The target is a SUKH-4 family immunity protein from Peterkaempfera bronchialis: MLFDIDPASSTGDLLRADEQKIADLVHHQETARFLWETGIPHCSGLFLMTSAVAAANPGAPGGAIEPEDEVELDAWEDRDLLKIGYISVRDAGVYIDRDTGVVYVSPGAEELYEPVNADVSAFAYTLLLIAREIPGDDPDQEDLSRAEESVRNEVGTRDSIAFAQPDGLWSEYFDSFLY

The starting design is a 66-residue minibinder: SEEEEAKELRRFLRLRLYRAQRFALRRAEGNGEALRAANASPRGNKIALERMTLEELREAYRRATQ

Structure prediction before any mutation:
Amino acid sequence: MLFDIDPASSTGDLLRADEQKIADLVHHQETARFLWETGIPHCSGLFLMTSAVAAANPGAPGGAIEPEDEVELDAWEDRDLLKIGYISVRDAGVYIDRDTGVVYVSPGAEELYEPVNADVSAFAYTLLLIAREIPGDDPDQEDLSRAEESVRNEVGTRDSIAFAQPDGLWSEYFDSFLY
Amino acid sequence: SEEEEAKELRRFLRLRLYRAQRFALRRAEGNGEALRAANASPRGNKIALERMTLEELREAYRRATQ
């Protein structure tokens, strides 16, 4: 895992996968362990975990666990993908490669998958930084520039996927503040 | 070219939708029913943008910039 996240010091509400469910669904051991031991920040609605993979997550905000009990597995090219949730910015499914841990999003009806992060720890750390660095519902341009710079410096330098494309998920997330 | 214009208009409109959804999510924070509503709102809009003709994109752009 590229990043180590301390659940006790997180400012995001971490959504954890159920160990027994995820152990059968994810063959990449480090990815499985991260999902059930650490989890992924809800980040004020930006990420939702499906009930197909989620633990109970008592105390999670309402709506954080999407009631979708059926496991979704997709074969795409030579990859075997598991849906774990949704990223609200694009209303897109979040998928992981069951064998490598690479994180993808699906841009809806196109049935295409876009790589977003090299592993789930980078995906989670990006959400953690967004939750920490972009406070409130009316951030000014200085806050936004500082947050984007922080994410690019901390994530983009270690995860070569995160900002590789100018129309990728995280690039468009930050660009959307200008529109 | 018309293809380049359509691509640019789709990108503009897509980023405007993401901005609007982000505000809705912030306003819904802590309220599960409102959060579900905010998350459902743009679901069809992205698909619609990819299927619009150039004239439809131009009209949507005009509305968005009024």
């Amino acid at each position: 895992m590229l990043f180590d996240i301390d659940p006790a010091s997180s400012t995001g509400d971490l959504l954890r996968a159920d160990e027994q469910k995820i152990a059968d669904l994810v063959h990449h051991q480090e990815t499985a362990r991260f999902l059930w031991e650490t989890g992924i920040p809800h980040c004020s609605g930006l990420f939702l975990m499906t009930s197909a993979v989620a633990a109970a997550n008592p105390g999670a905000p309402g709506g954080a666990i999407e009631p979708e009990d059926e496991v979704e597995l997709d074969a795409w090219e030579d990859r075997d993908l598991l849906k774990i949730g949704y990223i609200s910015v694009r209303d897109a499914g979040v998928y992981i490669d069951r064998d490598t841990g690479v994180v993808y999003v699906s841009p809806g009806a196109e049935e295409l998958y876009e790589p977003v992060n090299a592993d789930v720890s980078a995906f989670a750390y990006t959400l953690l930084l967004i939750a920490r660095e972009i406070p409130g519902d009316d951030p000014d341009q200085e806050d936004l520039s500082r947050a984007e710079e922080s994410v690019r410096n901390e994530v983009g330098t270690r995860d070569s996927i995160a900002f590789a494309q100018p129309d990728g998920l995280w690039s468009e997330y930050f660009d959307s503040f200008l529109y | 070219s018309e293809e380049e214009e359509a691509k640019e208009l789709r990108r503009f409109l897509r980023l405007r939708l993401y901005r609007a959804q982000r505000f809705a999510l912030r306003r819904a924070e802590g309220n599960g029913e409102a959060l579900r509503a905010a998350n459902a709102s743009p679901r069809g809009n992205k698909i619609a943008l990819e299927r619009m003709t150039l004239e439809e994109l131009r009209e949507a752009y005009r509305r968005a910039t009024q």

The binder's first helix lies along target residues Glu172 to Tyr179, a stretch of acidic and aromatic side chains, and reaches target Val89 and Arg90. Its second helix meets the target's Gly45 and Gly63 loops, Ser88 and Asp91. Nothing here is measured: all structures and effects on binding are computed predictions. Each design alters the current lead, the best binder so far.

The first design changes Arg11 to Gly, Leu15 to Glu and Arg22 to Met. Arg11 bonds to target Asp175 and Tyr179, Leu15 rests on target Glu172, Ser176 and Tyr179, and Arg22 meets target Tyr173, Ser176 and Phe177. After these changes, the predicted affinity is lower. No reliable bound structure emerges, but a lost salt bridge, a helix-weakening glycine and an acid beside target Glu172 could each contribute.

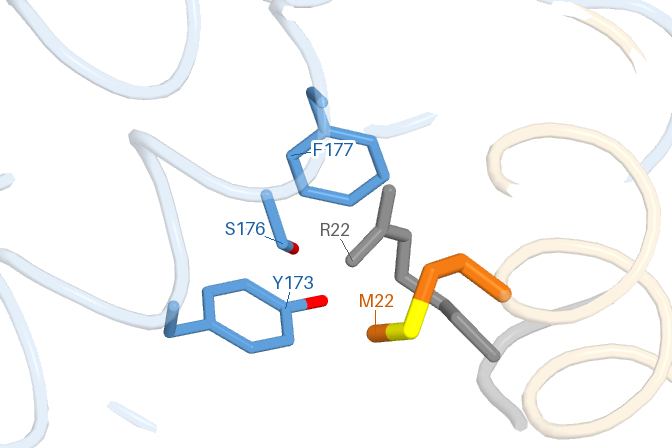
Binder Arg22 to Met is shown with target Tyr173, Ser176 and Phe177, the old side chain gray, the new one orange and target residues blue. Dashes in these pictures mark polar contacts in a single prediction; the text counts only contacts that most of the models share.

The next design changes Gln21 to Trp and Ile47 to Met. Gln21 lies against target Val89, while Ile47 only grazes target Ala109. The predicted interaction with the target suffers. The binder's placement becomes uncertain; one possibility is that tryptophan is too bulky for the space beside target Val89.

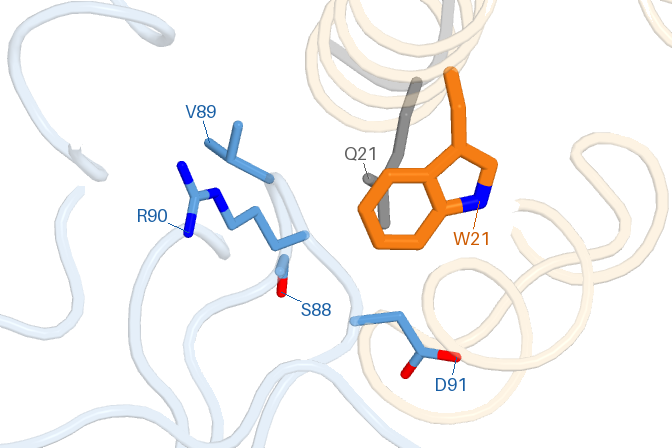
Binder Gln21 to Trp is overlaid on the earlier pose, beside target Ser88 to Asp91.

Another design changes Arg22 to Tyr, Ala28 to Ile and Lys46 to Arg. Arg22 leans on target Tyr173 and Phe177, Ala28 has no lasting contact, and Lys46 hydrogen-bonds to the backbone of target Pro107. Relative to the starting design, this is predicted to be a better binder, and it becomes the current lead. Tyr22 sits against target Leu46, Val89 and Tyr173, Arg46 forms a salt bridge with target Asp91, and Ile28 stays clear. An uncharged ring plausibly suits that hydrophobic patch, though the new charge pair may matter as much.

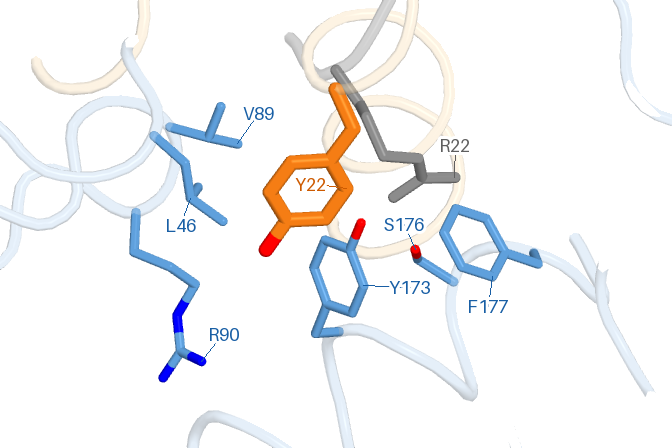
Binder Arg22 to Tyr appears among target Leu46, Val89, Tyr173 and Phe177.

In the second helix, Arg36 to Glu is paired with Pro42 to Phe. In the current lead, Arg36 touches target Gly63, and Pro42 touches target Ser88 and Val89. All told, the variant is expected to bind more strongly, and both changes are kept. Phe42 covers target Val89, Arg90 and Asp91, while Glu36 makes no stable contact. Phenylalanine offers more surface and restores a helical backbone hydrogen bond that proline cannot donate, a likely benefit that cannot be separated from the effect of Glu36.

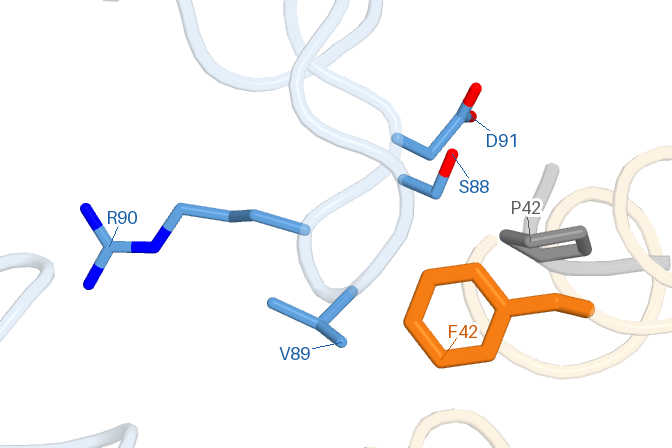
Binder Pro42 to Phe is shown beside target Ser88, Val89, Arg90 and Asp91.

The following design changes Arg14 to His and Phe42 to Tyr. Arg14 forms a salt bridge with target Glu172, and Phe42 lies over target Val89 to Asp91. With these changes, the binder is predicted to hold the target far less firmly. There is no dependable complex to inspect. Histidine, short and mostly neutral, probably gives up the salt bridge, and the tyrosine hydroxyl may be costly to bury.

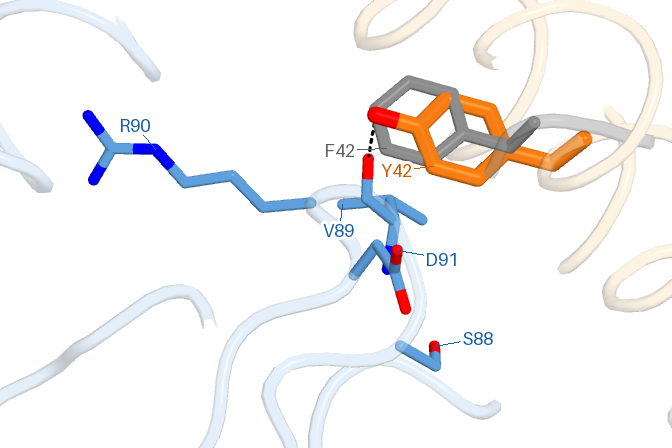
Binder Phe42 to Tyr is drawn with target Val89, Arg90 and Asp91.

Next come Leu15 to Glu and Leu25 to Gly. Leu15 contacts target Glu172, Ser176 and Tyr179, and Leu25 brushes the target around Gly45 and Ser88. If these changes are made, the binder is expected to bind much worse. Its position is unresolved, but Glu15 would put negative charge beside target acids, and Gly25 could loosen the helix.

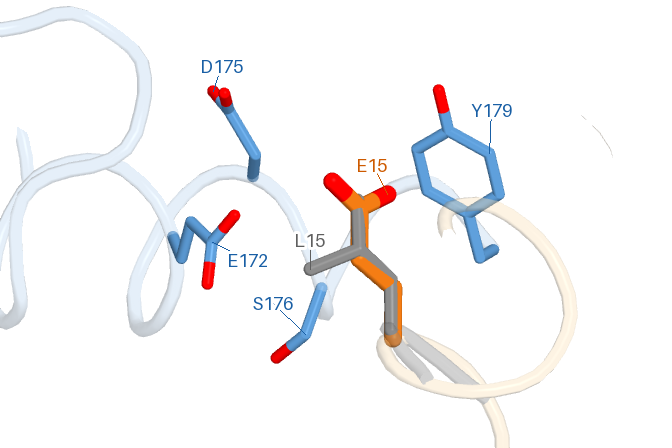
Binder Leu15 to Glu is laid onto the earlier pose, near target Glu172, Asp175, Ser176 and Tyr179.

Arg14 to Lys is combined with Leu35 to Val. Arg14 pairs with target Glu172, and Leu35 rests on target Gly45 and Gly63. After these changes, the computed affinity is lower. Lys14 keeps the salt bridge, whereas Val35 loses steady contact. Glycines expose backbone for a nonpolar side chain to cover, and valine may be too short to reach it.

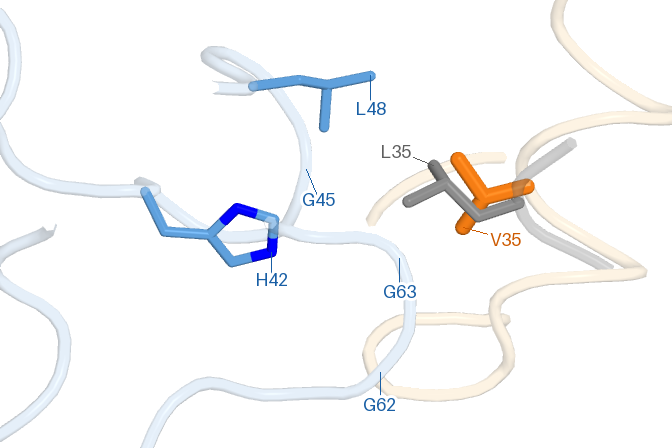
Binder Leu35 to Val is shown with target Gly45, Leu48 and Gly63.

Along the first helix, one design changes Arg16 to Glu, Tyr18 to Glu and Arg26 to Pro. Arg16 and Arg26 hydrogen-bond to the target backbone, the former at Tyr179 and the latter at Ile134 and Pro135; Tyr18 contacts target Val89, Arg90 and Glu172. The modelled interaction suffers. Glu18 gains a salt bridge with target Arg90, but Glu16 scarcely reaches target Tyr179, and Pro26 simply rests on target Gly136. The new charge pair apparently cannot repay the lost hydrogen bonds and any strain from proline.

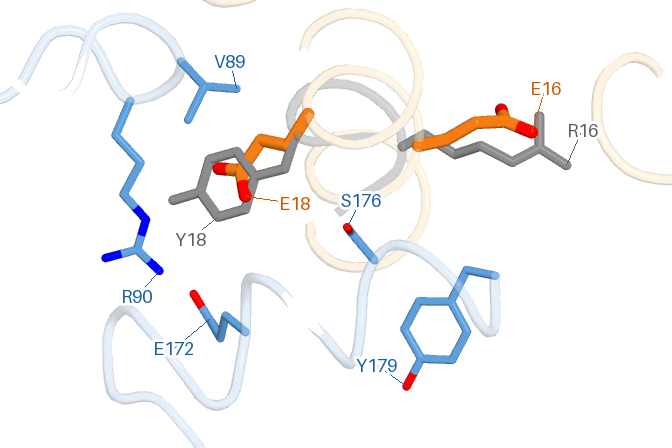
Binder Tyr18 to Glu and Arg16 to Glu appear with target Val89, Arg90, Glu172 and Tyr179.

Another design changes Arg19 to Glu, Tyr22 to Glu and Arg26 to Lys. Arg19 bonds to the backbone of target Phe177, Tyr22 now lies among target Ile134, Tyr173 and Phe177, and Arg26 bonds to the target's Ile134 loop. Relative to the current lead, this is predicted to be a far poorer binder. No clear binding mode results. Glutamate cannot replace arginine as a hydrogen-bond donor, and its charge probably fits badly in the hydrophobic pocket.

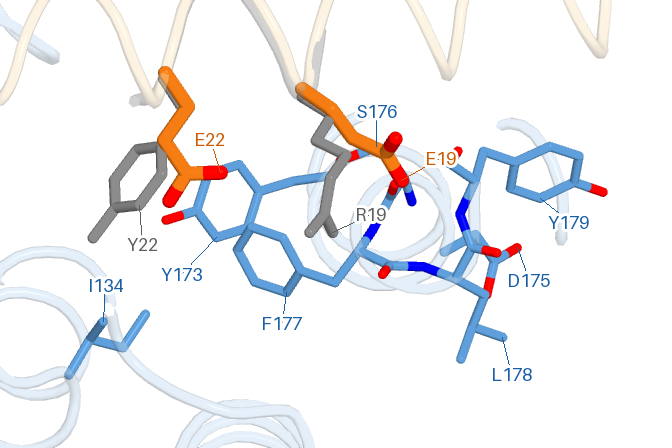
Binder Tyr22 to Glu and Arg19 to Glu are overlaid on the earlier pose, with target Ile134, Tyr173 and Phe177.

Leu25 to Asn is tried with Arg26 to Trp. Leu25 skims the target near Gly45, and Arg26 donates hydrogen bonds to the backbone of target Ile134 and Pro135. All told, the variant is computed to bind much more weakly. Its contacts cannot be trusted, but tryptophan is unlikely to reproduce those bonds, and asparagine supports a helix less well than leucine.

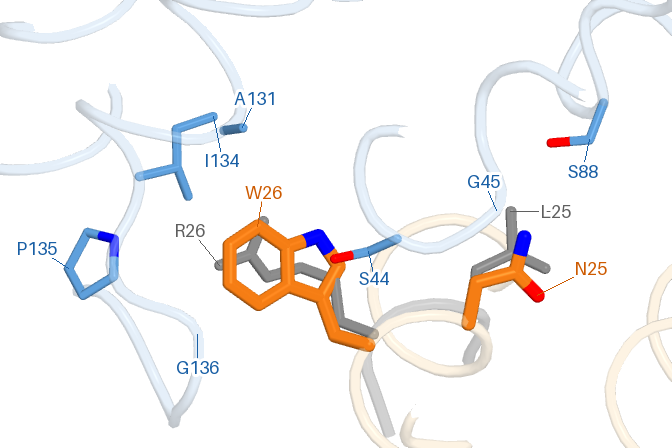
Binder Arg26 to Trp and Leu25 to Asn are shown with target Gly45, Ser88, Ile134 and Pro135.

The next design changes Arg19 to Glu, Tyr22 to Ile and Leu25 to Phe. Arg19 meets target Ser176 and Phe177, Tyr22 occupies the pocket by target Tyr173, and Leu25 makes only glancing contact. With these changes, the binder is expected to hold the target far less firmly. It cannot be placed with confidence. Position 22 stays nonpolar this time, which raises suspicion of the recurring Glu19, although the shapes of Ile22 and Phe25 could also be responsible.

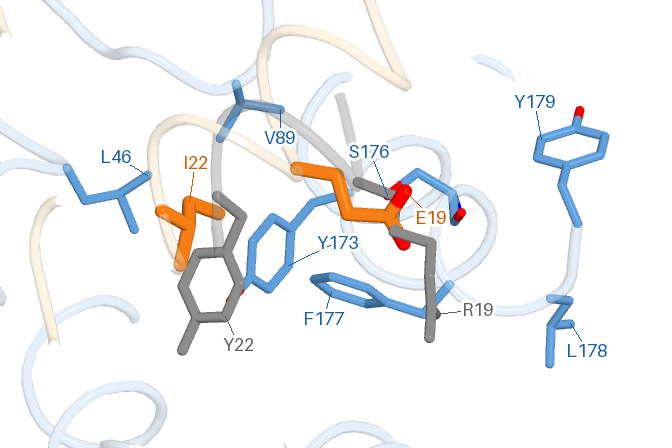
Binder Tyr22 to Ile and Arg19 to Glu are drawn with target Tyr173, Ser176 and Phe177.

Across both helices, a design changes Tyr18 to Gln, Leu35 to Asn and Arg43 to Asp. Tyr18 lies on target Val89, Arg90 and Glu172, Leu35 covers target Gly45 and Gly63, and Arg43 forms a salt bridge with target Asp91. If these changes are made, the binder is predicted to bind much worse. No convincing complex is found. Two packing surfaces shrink or turn polar, and attraction to target Asp91 presumably becomes repulsion.

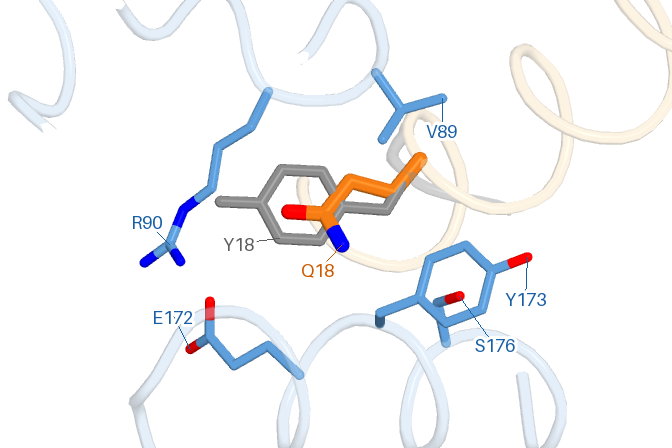
Binder Tyr18 to Gln appears beside target Val89, Arg90 and Glu172.

Leu15 to Tyr comes with two loop changes, Gly30 to Phe and Asn31 to Met. Leu15 sits against target Glu172, Ser176 and Tyr179, while the loop residues lightly touch the target around Gly62. After these changes, the predicted affinity is lower. Tyr15 hydrogen-bonds to target Glu172, but the salt bridges of binder Arg11 and Arg14 disappear, and neither new loop residue engages the target. The larger ring may displace its neighbours.

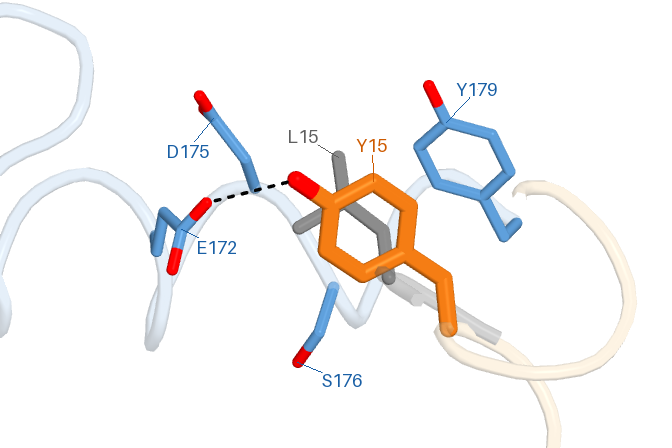
Binder Leu15 to Tyr is shown among target Glu172, Asp175, Ser176 and Tyr179.

Another design changes Gly30 to Arg, Leu35 to Gln and Ser41 to Arg. Gly30 grazes target Pro61 and Gly62, Leu35 rests on target Gly45 and Gly63, and Ser41 has no regular partner. The predicted interaction suffers. Yet Arg30 gains a salt bridge with target Asp13, and Gln35 hydrogen-bonds to target His42 and Gly63; Arg41 remains free. Such polar contacts compete with water and may be worth less than leucine's packing.

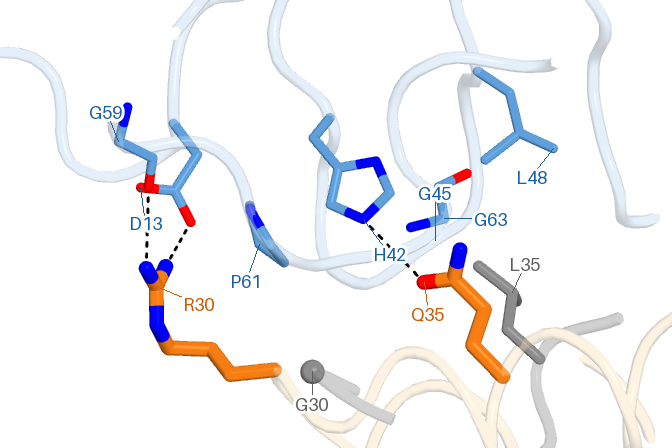
Binder Leu35 to Gln and Gly30 to Arg are drawn with target Asp13, His42, Pro61 and Gly63.

Ala24 to Val and Thr65 to Val alter binder residues with no persistent target contact. Relative to the current lead, they are predicted to make a poorer binder. Neither valine engages the target, although binder Phe42 loses some packing and binder Arg46 its salt bridge. The contacts do not explain how these indirect effects arise.

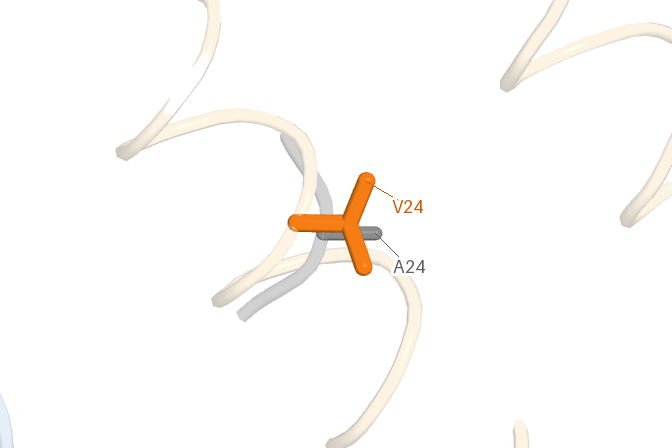
Binder Ala24 to Val is shown, with no target residue near enough to draw.

Lys7 to Arg is paired with Tyr22 to Met. Lys7 has no stable target contact, and Tyr22 lies against target Ile134, Tyr173 and Phe177. All told, the variant is predicted to bind far more strongly, and it becomes the current lead. Met22 reaches target Leu144 while keeping Tyr173 and Phe177, and binder Leu25 and Arg26 settle against target Gly45 and Ile134, respectively. Flexible methionine probably fits the pocket better than a rigid ring, though Arg7, still out of contact, may contribute. Met22 also appears in the first design, suggesting that the loss there comes from its accompanying changes or the different background.

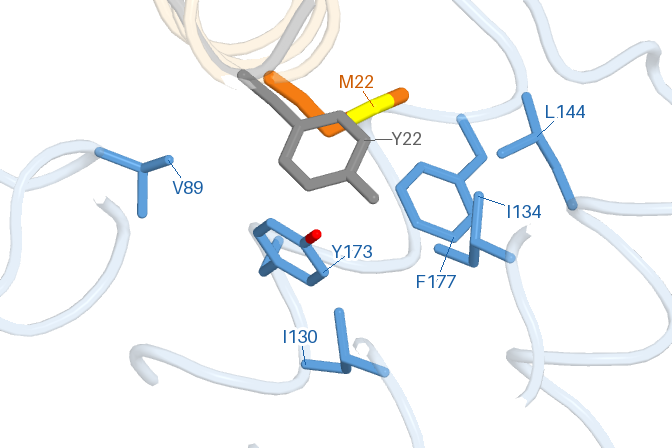
Binder Tyr22 to Met appears among target Ile134, Leu144, Tyr173 and Phe177.

The next design changes Tyr18 to Trp and Arg19 to Val. Tyr18 contacts target Val89 and Glu172 and hydrogen-bonds to target Arg90; Arg19 lies along target Ser176 and Tyr179 and bonds to the backbone of target Phe177. With these changes, the binder is expected to hold the target much less firmly. No trustworthy arrangement is obtained, but valine cannot make arginine's hydrogen bond, and tryptophan may crowd the site.

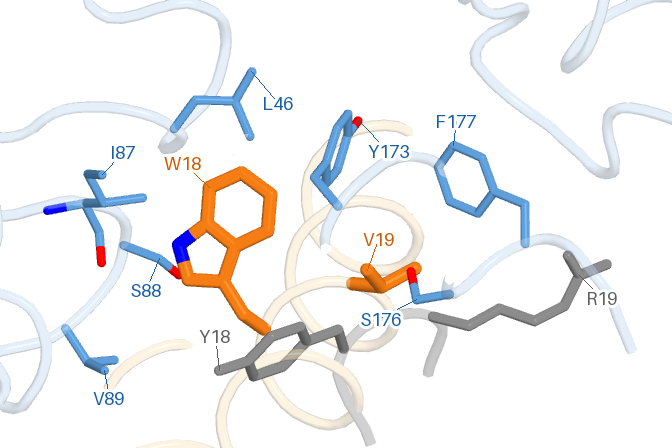
Binder Tyr18 to Trp and Arg19 to Val are shown with target Val89, Tyr173, Ser176 and Phe177.

The best design overall, predicted to bind far better than the start, carries Lys7 to Arg, Arg22 to Met, Ala28 to Ile, Arg36 to Glu, Pro42 to Phe and Lys46 to Arg: SEEEEARELRRFLRLRLYRAQMFALRRIEGNGEALEAANASFRGNRIALERMTLEELREAYRRATQ

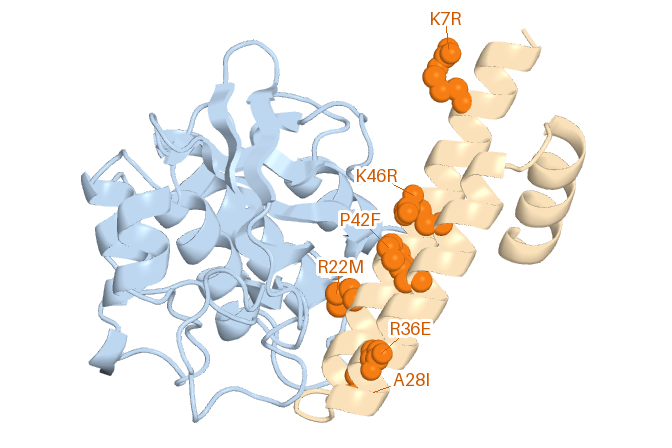
The final complex shows the target in pale blue and the binder in pale orange, with side chains that differ from the start as orange spheres.

Against this target, the predictions favor a flexible nonpolar side chain at binder position 22, facing target Leu144, Tyr173 and Phe177. Around it they favor leucines at binder positions 15 and 35, and the binder's Tyr18 and Phe42 rings over target Val89 and Arg90. Binder arginines supply much of the rest: 11 and 14 pair with target Asp175 and Glu172, 43 and 46 pair with target Asp91, and 16, 19 and 26 bond to target backbone. Because the changes come in groups, each preference is an inference. The predictions disfavor acids at binder positions 15, 16, 18, 19, 22 and 43, extra bulk at 15, 18 and 21, shorter or polar residues at 35, and glycine or proline within the first helix.